# Questions on a minibinder for a TonB C-terminal domain protein

The target is a TonB C-terminal domain-containing protein from Sphingomonadales.

Target sequence: MFFTSLLALAAAQTAPAAAPETLITVSVQKLPAAYKQAPVVRLEFNNTGAVIKCDIEKPSGSPGIDKVACQQAVQVKLDVVDNVAPAPRSAIIAFNTEPAQ

Starting binder sequence: DNSISPRQFEYIVLLYQFAMAAIKNARKTFKGPKKQKLVKELERIAKKIEKAYERVVEAQKRGDALEAAKEAQKLNNEFFTVWFELLA

Computed backbone of the complex, before any changes:
């Protein structure tokens, strides 16, 4: 078994090039007591920059807060820059409170 | 190397626009002195984010945006920390 070799190659080969389209991390310093964890939100944008879908990938532990987070996020519109619409994207925004060990 | 990838730059643009839309909506949505205090804090951070974003855009033209991007990310972290407090 080439475990050590595969692990070293995987670490080097899996450097973020394979995943960057799906994950944007924001590290919040603290969360109010109503949250069990920071939510992870998935947004889908159309070719005019409007949000067409918002999903909670990872719930905060408060369905009401998760719902409000998506209600605010769907009002985001990516601006058209220099008459070029931003490319259509799906983005995952992870709001992490420092990684757990 | 002091550069960021085009993908990392796109994410900075997305978070910037999210923060600007969030503060625009927060001004209209959240009322009362406690909530408005948090909205004012968001406004203060949003002004810093706007300046940091301009630095990222300029530095990206030179290909040396890493430090500006780190500053913008720290401000994004502060902004969304307060934003989650506002939503609570």
């Amino acid at each position: 078994m080439f475990f050590t070799s595969l692990l070293a190659l995987a670490a080097a080969q899996t450097a973020p090039a394979a995943a960057p389209e799906t994950l944007i991390t924001v590290s919040v310093q603290k969360l109010p007591a109503a949250y069990k964890q920071a939510p992870v939100v998935r947004l889908e944008f159309n070719n005019t920059g409007a949000v067409i879908k918002c999903d909670i990938e990872k719930p905060s532990g408060s369905p009401g807060i998760d719902k409000v987070a998506c209600q605010q996020a769907v009002q985001v519109k990516l601006d058209v820059v220099d008459n070029v619409a931003p490319a259509p994207r799906s983005a995952i925004i992870a709001f992490n409170t420092e990684p757990a060990q | 190397d002091n550069s960021i990838s085009p993908r990392q730059f796109e994410y900075i643009v997305l978070l910037y626009q999210f923060a600007m839309a969030a503060i625009k909506n927060a001004r209209k949505t959240f009322k009362g002195p406690k909530k408005q205090k948090l909205v004012k804090e968001l406004e203060r951070i949003a002004k810093k984010i706007e300046k940091a974003y301009e630095r990222v855009v300029e530095a990206q033209k030179r290909g040396d945006a890493l430090e500006a991007a780190k500053e913008a990310q720290k401000l994004n972290n502060e902004f969304f920390t307060v934003w989650f407090e506002l939503l609570a």

All structures and binding effects described here are computed, and none is measured.

## The edges of the interface

Q: Should we expect E78→M, in the binder's helix 3, to boost binding?

A: No, expect a steep decline. E78 only grazes the target's Q29, and the methionine mutant cannot be placed on the target with confidence. So faint a contact does not explain the loss. The starting binder remains the parent, the best design so far.

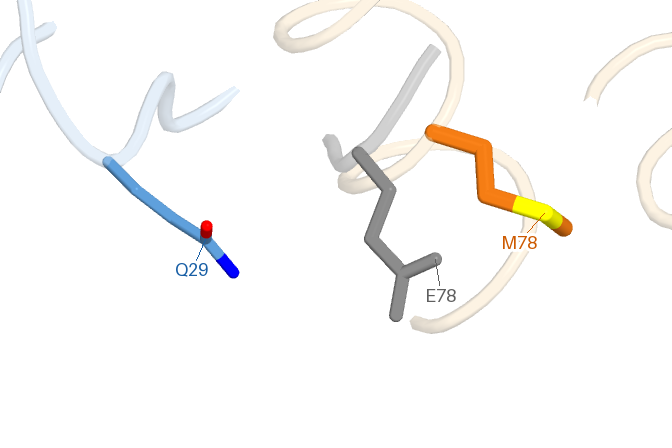
E78→M laid onto the parent's pose near target Q29, with the old side chain gray, the new one orange and the target residue blue. Each close-up shows one of several predicted models, with close polar atoms joined by dashes; a bond that most other predictions lack is treated as absent in the text.

Q: Is the R7→I/F80→L mutant worth pursuing for binding?

A: No, it is predicted to bind far worse. In the parent, R7 on helix 1 brushes target P20, while F80 on helix 3 rests against target V26 and F95. The mutant has no reliable bound model. Leucine may cover that hydrophobic patch less well than an aromatic ring, but either mutation could be responsible.

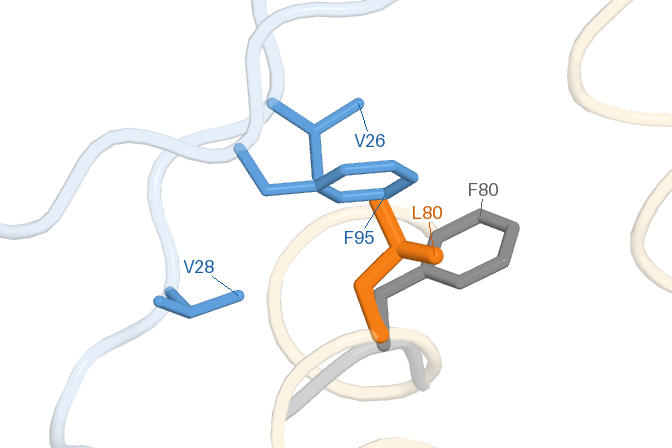
F80→L laid onto the parent's pose, with target V26, V28 and F95.

Q: Could you say whether the binder attaches better after R7→K/M20→K, both in helix 1?

A: No, it is expected to attach about as before. Position 7 keeps its positive charge but loses its light touch on target P20. K20 just reaches target D79, whereas M20 has no consistent partner. Binder Q17 also settles against target D79, and binder F30 against target V68, without net benefit.

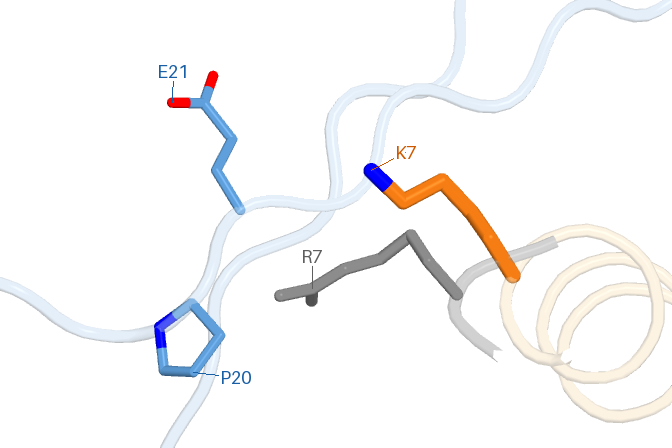
R7→K beside target P20 and E21.

Q: Is it true that E85→L, in helix 3, would leave binding unaffected?

A: No, predicted binding drops sharply. E85 merely skims the target's P32, yet with leucine no dependable complex emerges. The glutamate's charge or polarity may matter at this edge, though its contacts do not show why.

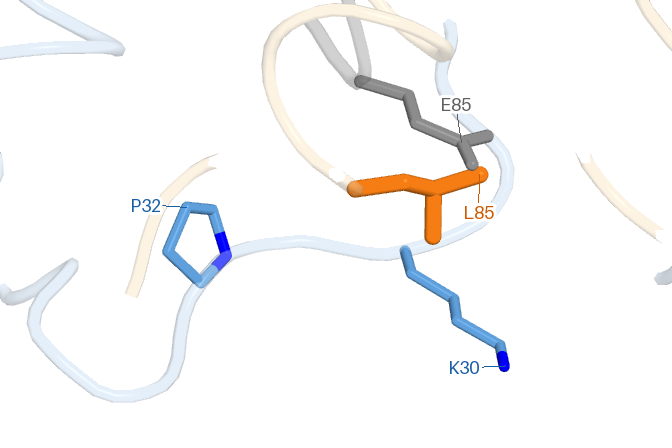
E85→L beside target K30 and P32.

Q: Should we expect N25→L, in helix 1, to strengthen binding?

A: No, expect a decline. N25 lightly touches Q72 and Q75 on a target helix. Leucine presses against both, and binder L14 gains contact with target L78. A hydrophobic side chain may be a poor partner for these polar glutamines, so closer packing need not make a better design.

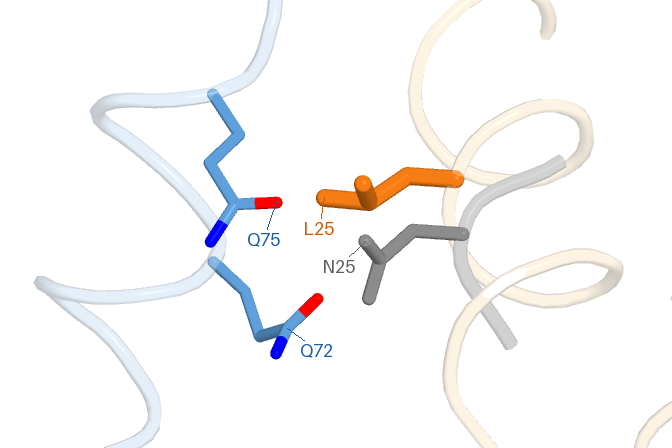
N25→L beside target Q72 and Q75.

Q: Is N77→Q, in helix 3, worth pursuing?

A: Not for binding, which is predicted to be about unchanged. N77 lies against target S27 and hydrogen-bonds to its backbone. The longer glutamine gives up that bond and stretches along target S27, V28 and Q29, while binder L14 picks up target L78. The added packing may offset the lost bond.

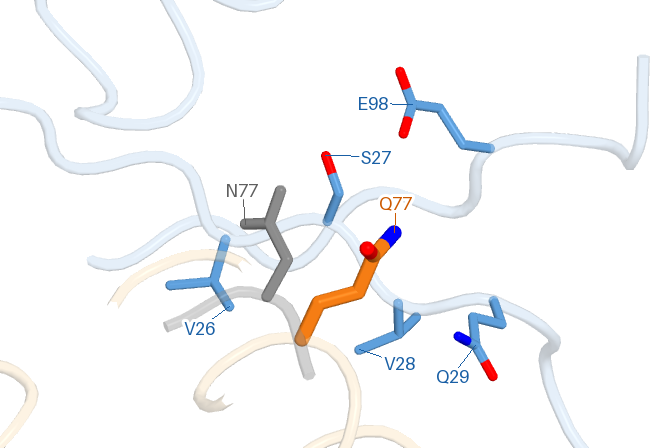
N77→Q with target V26, S27, V28, Q29 and E98.

Q: Can anyone say whether the binder attaches better after E85→V?

A: No, it is predicted to attach much less well. The parent's glancing contact with target P32 gives way to a model with no trustworthy placement. Valine suits helices poorly, but helix-friendly leucine fares badly too, so losing the glutamate is the likelier common cause.

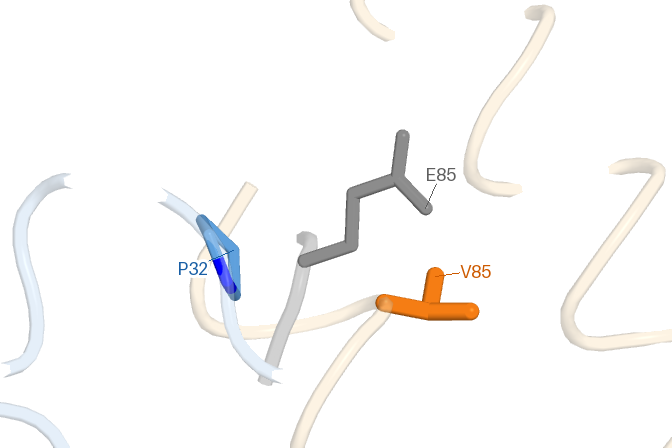
E85→V laid onto the parent's pose near target P32.

## The hydrophobic face of helix 1

Q: Is it true that L15→V/F18→M would leave binding unaffected?

A: Yes, computed binding is essentially the same. The shorter V15 keeps target V26 but lets go of I24. M18 holds the phenylalanine's contacts with target V76 and I93 and trades A73 for F95. Both replacements are hydrophobic, which may be why this nonpolar surface accepts them.

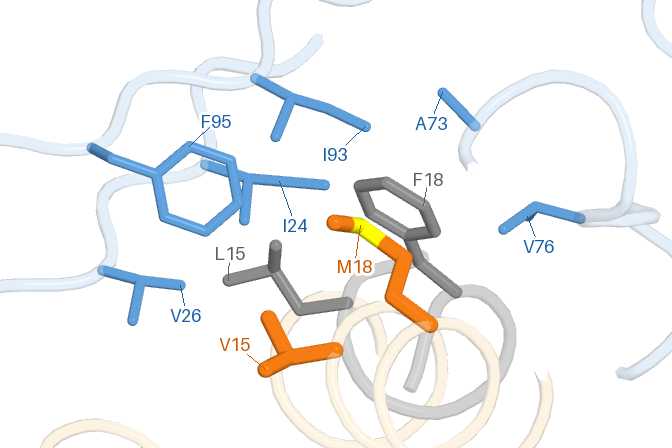
L15→V/F18→M with target I24, V26, A73, V76, I93 and F95.

Q: Should we expect a boost from Y11→F?

A: No, expect no real change. Without its hydroxyl, the ring still lies on I24 in a target strand and also meets target L9 and T22. Binder Q17 adds contact with target K77. The hydroxyl seems dispensable, and the parent is still the starting binder.

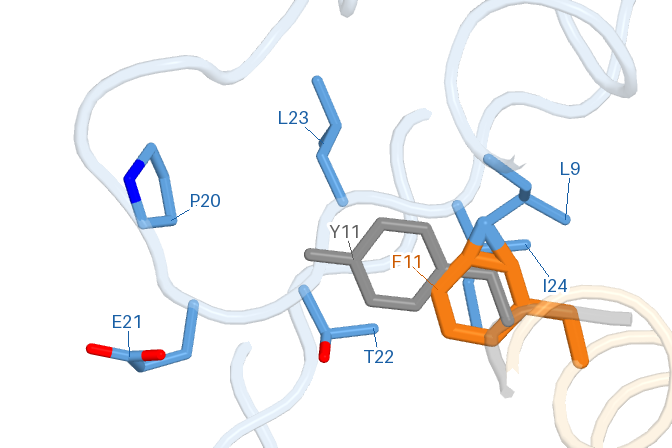
Y11→F with target L9 and the stretch from P20 to I24.

## The end of helix 3

Q: Is the F84→Y mutant worth pursuing for binding?

A: No, it is predicted to bind far worse. F84 nestles among target V28, L31, Y35, P39 and F95, and its backbone hydrogen-bonds to Y35. With tyrosine, the binder's position becomes uncertain. A hydroxyl is probably costly to bury in such a hydrophobic pocket.

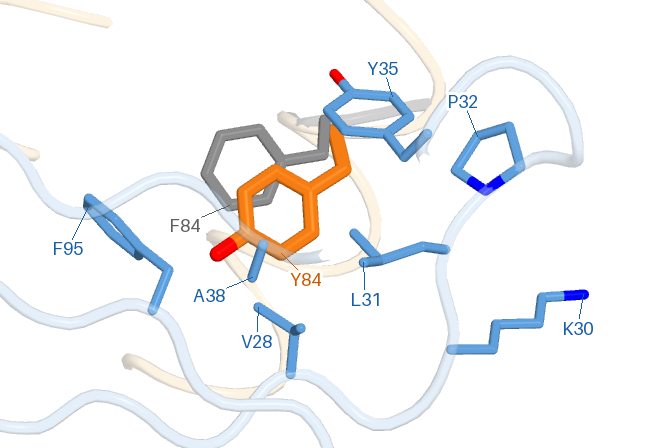
F84→Y laid onto the parent's pose, with target residues including V28, L31, Y35 and F95.

Q: Could you say whether the binder attaches better after L87→Y?

A: Yes, it is predicted to attach far better. L87 sits on V68 and A69 of the target helix, whereas tyrosine covers G64, I65 and V68. Binder W83 gains target I65 and F95, and binder F84 also reaches I65. The larger ring may help seat this whole aromatic cluster. This mutant becomes the parent.

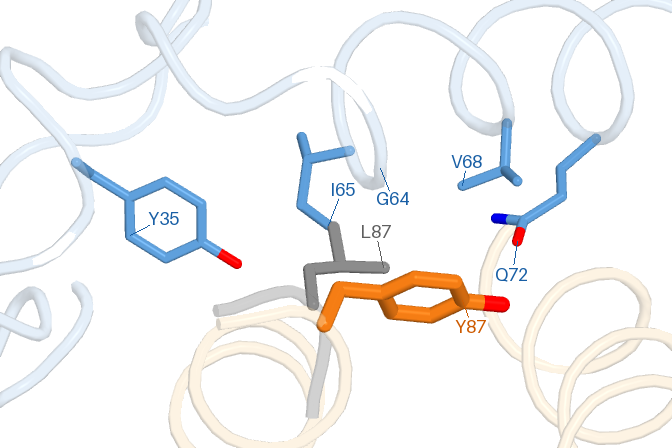
L87→Y, with the old binder laid onto the new pose, beside target Y35, G64, I65, V68 and Q72.

Q: With Y87 in place, is it true that F84→Y would leave binding unaffected?

A: No, modelled binding drops. This time Y84 occupies the pocket, keeping the phenylalanine's contacts and backbone hydrogen bond and adding target P32, but binder Y87 loses target G64. In both backgrounds the predictions prefer phenylalanine, which fits a penalty for burying the hydroxyl.

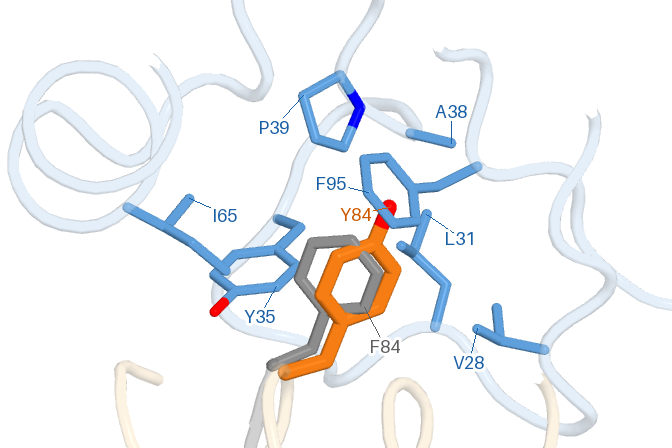
F84→Y among target V28, L31, Y35, A38, P39, I65 and F95.

## The polar rim

Q: Should we expect A21→L/E78→L to boost binding?

A: No, expect a large decline. In this parent, A21 on helix 1 fits against target Q72 and Q75, and E78 has no lasting target contact. The mutant finds no convincing bound arrangement. Leucine might crowd the glutamines, but replacing E78 with methionine is damaging by itself, so position 21 cannot be singled out.

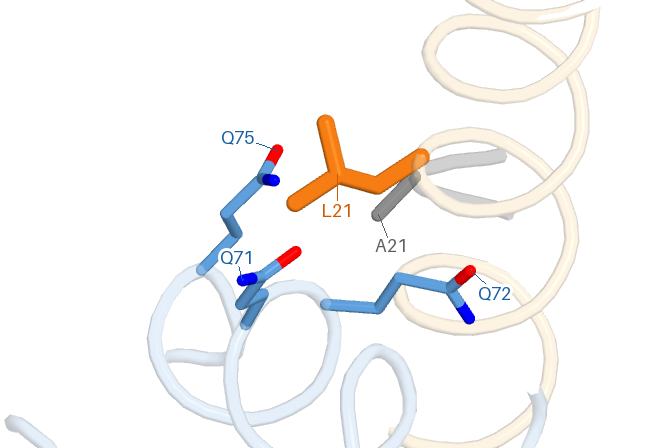
A21→L laid onto the parent's pose near target Q71, Q72 and Q75.

Q: Is the R7→H mutant worth pursuing?

A: Not for binding, where the prediction hardly moves. R7 grazes target P20 and T22, and histidine grazes target R89 instead. Exchanging such marginal contacts appears to matter little.

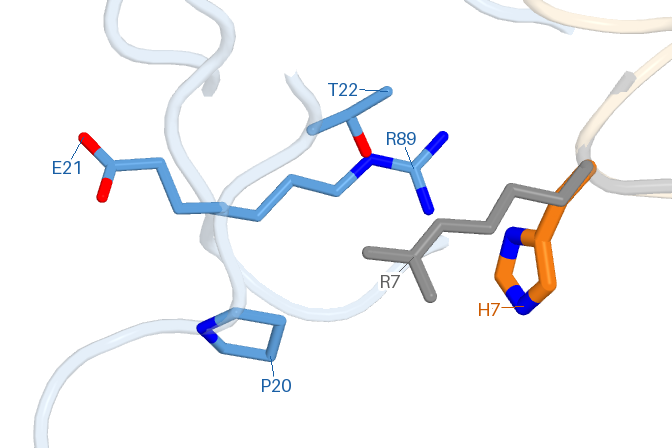
R7→H with target P20, E21, T22 and R89.

Q: Would you say the binder attaches better after T81→N, in helix 3?

A: No, it is expected to attach about as well as the parent. Threonine and asparagine both hydrogen-bond to the backbone of Q29 in a target loop, which may explain the tolerance. Binder Y87 loses target G64 here too, so that contact seems inessential. The parent keeps T81.

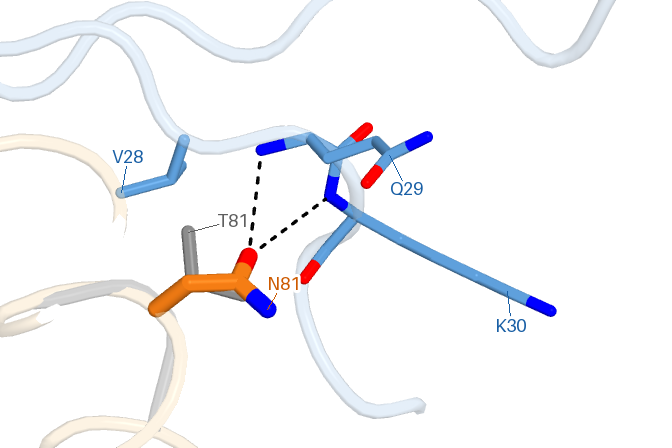
T81→N beside target V28, Q29 and K30.

## Helix 1 along the target's strands and helix

Q: Is it true that L14→I would leave binding unaffected?

A: No, predicted binding rises. Both isomers contact target I24 and F45, but isoleucine exchanges I93 for V76 and L78. Elsewhere, binder E10 meets target R89, binder F18 gains target I93, and binder Y87 hydrogen-bonds to target Q72. Branching nearer the backbone may fit this patch better and let other side chains settle. I14 joins Y87 in the parent.

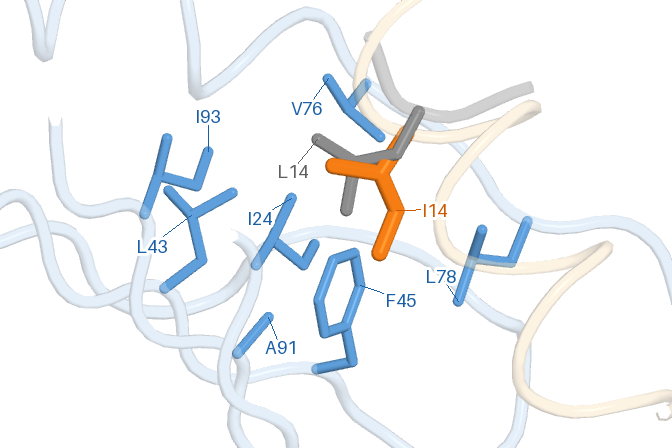
L14→I among target I24, L43, F45, V76, L78, A91 and I93.

Q: Should we expect Y11→A/N25→G to boost binding?

A: Yes, a boost is predicted. Y11 covers target T22 and I24, while alanine keeps only I24. In this parent N25 leans on target Q72 and hydrogen-bonds to it, whereas glycine scarcely reaches it. Binder E10 gains a hydrogen bond to target T22 and binder F18 gains target A69, though binder W83 loses target F95. Smaller residues may let helix 1 sit more comfortably, but neither mutation is tested alone. Both are carried forward.

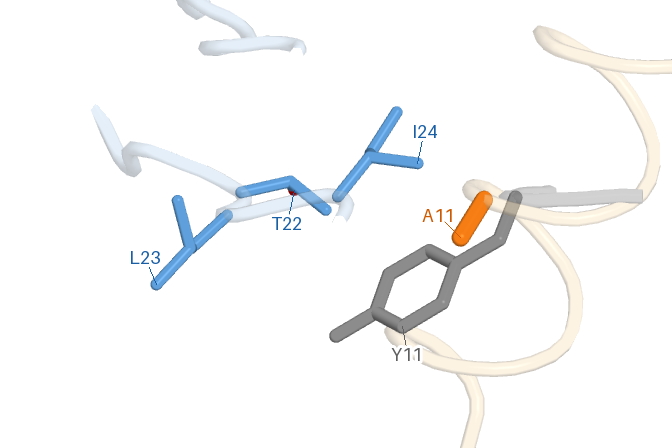
Y11→A beside target T22, L23 and I24.

## The whole interface

The best design carries Y11→A/L14→I/N25→G/L87→Y. It is predicted to bind far better than the starting binder, and its interface is modelled with confidence.

Final binder sequence: DNSISPRQFEAIVILYQFAMAAIKGARKTFKGPKKQKLVKELERIAKKIEKAYERVVEAQKRGDALEAAKEAQKLNNEFFTVWFELYA

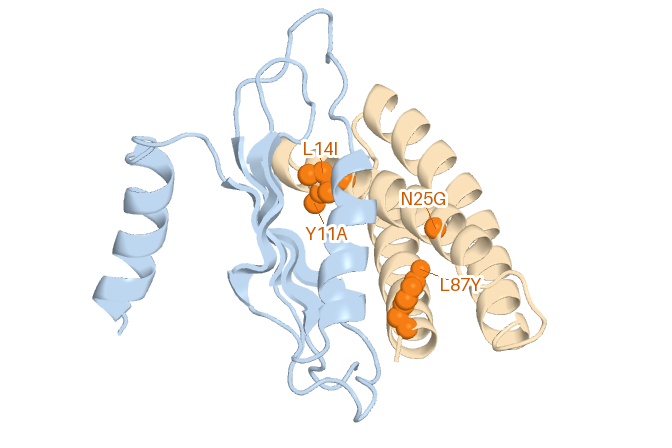
The final complex, with the target pale blue, the binder pale orange and the side chains that differ from the start as orange spheres.

The predictions favor a binder that lays two helices across the target's hydrophobic surface. On helix 3, aromatic side chains carry the interface. Binder F80 covers target V26 and F95, and binder F84 fills the pocket around target L31 and Y35. Binder W83 and Y87 lie against target I65 and hydrogen-bond to target Q72, with tyrosine at 87 giving the largest predicted gain.

On helix 1, the models favor hydrophobic side chains at 14, 15 and 18, with isoleucine preferred to leucine at 14, and small residues at 11 and 25 taken together. Polar residues border this core. Binder Q17, Q73, N77 and T81 hydrogen-bond to the target's backbone, and binder E10 forms a salt bridge with target R89. Binder positions 7, 77 and 81 tolerate the polar substitutes tried.

The predictions argue against tyrosine at binder position 84, leucine at 25 and the pairs R7→I/F80→L and A21→L/E78→L. They also disfavor hydrophobic replacements for binder E78 and E85, however little those glutamates touch the target.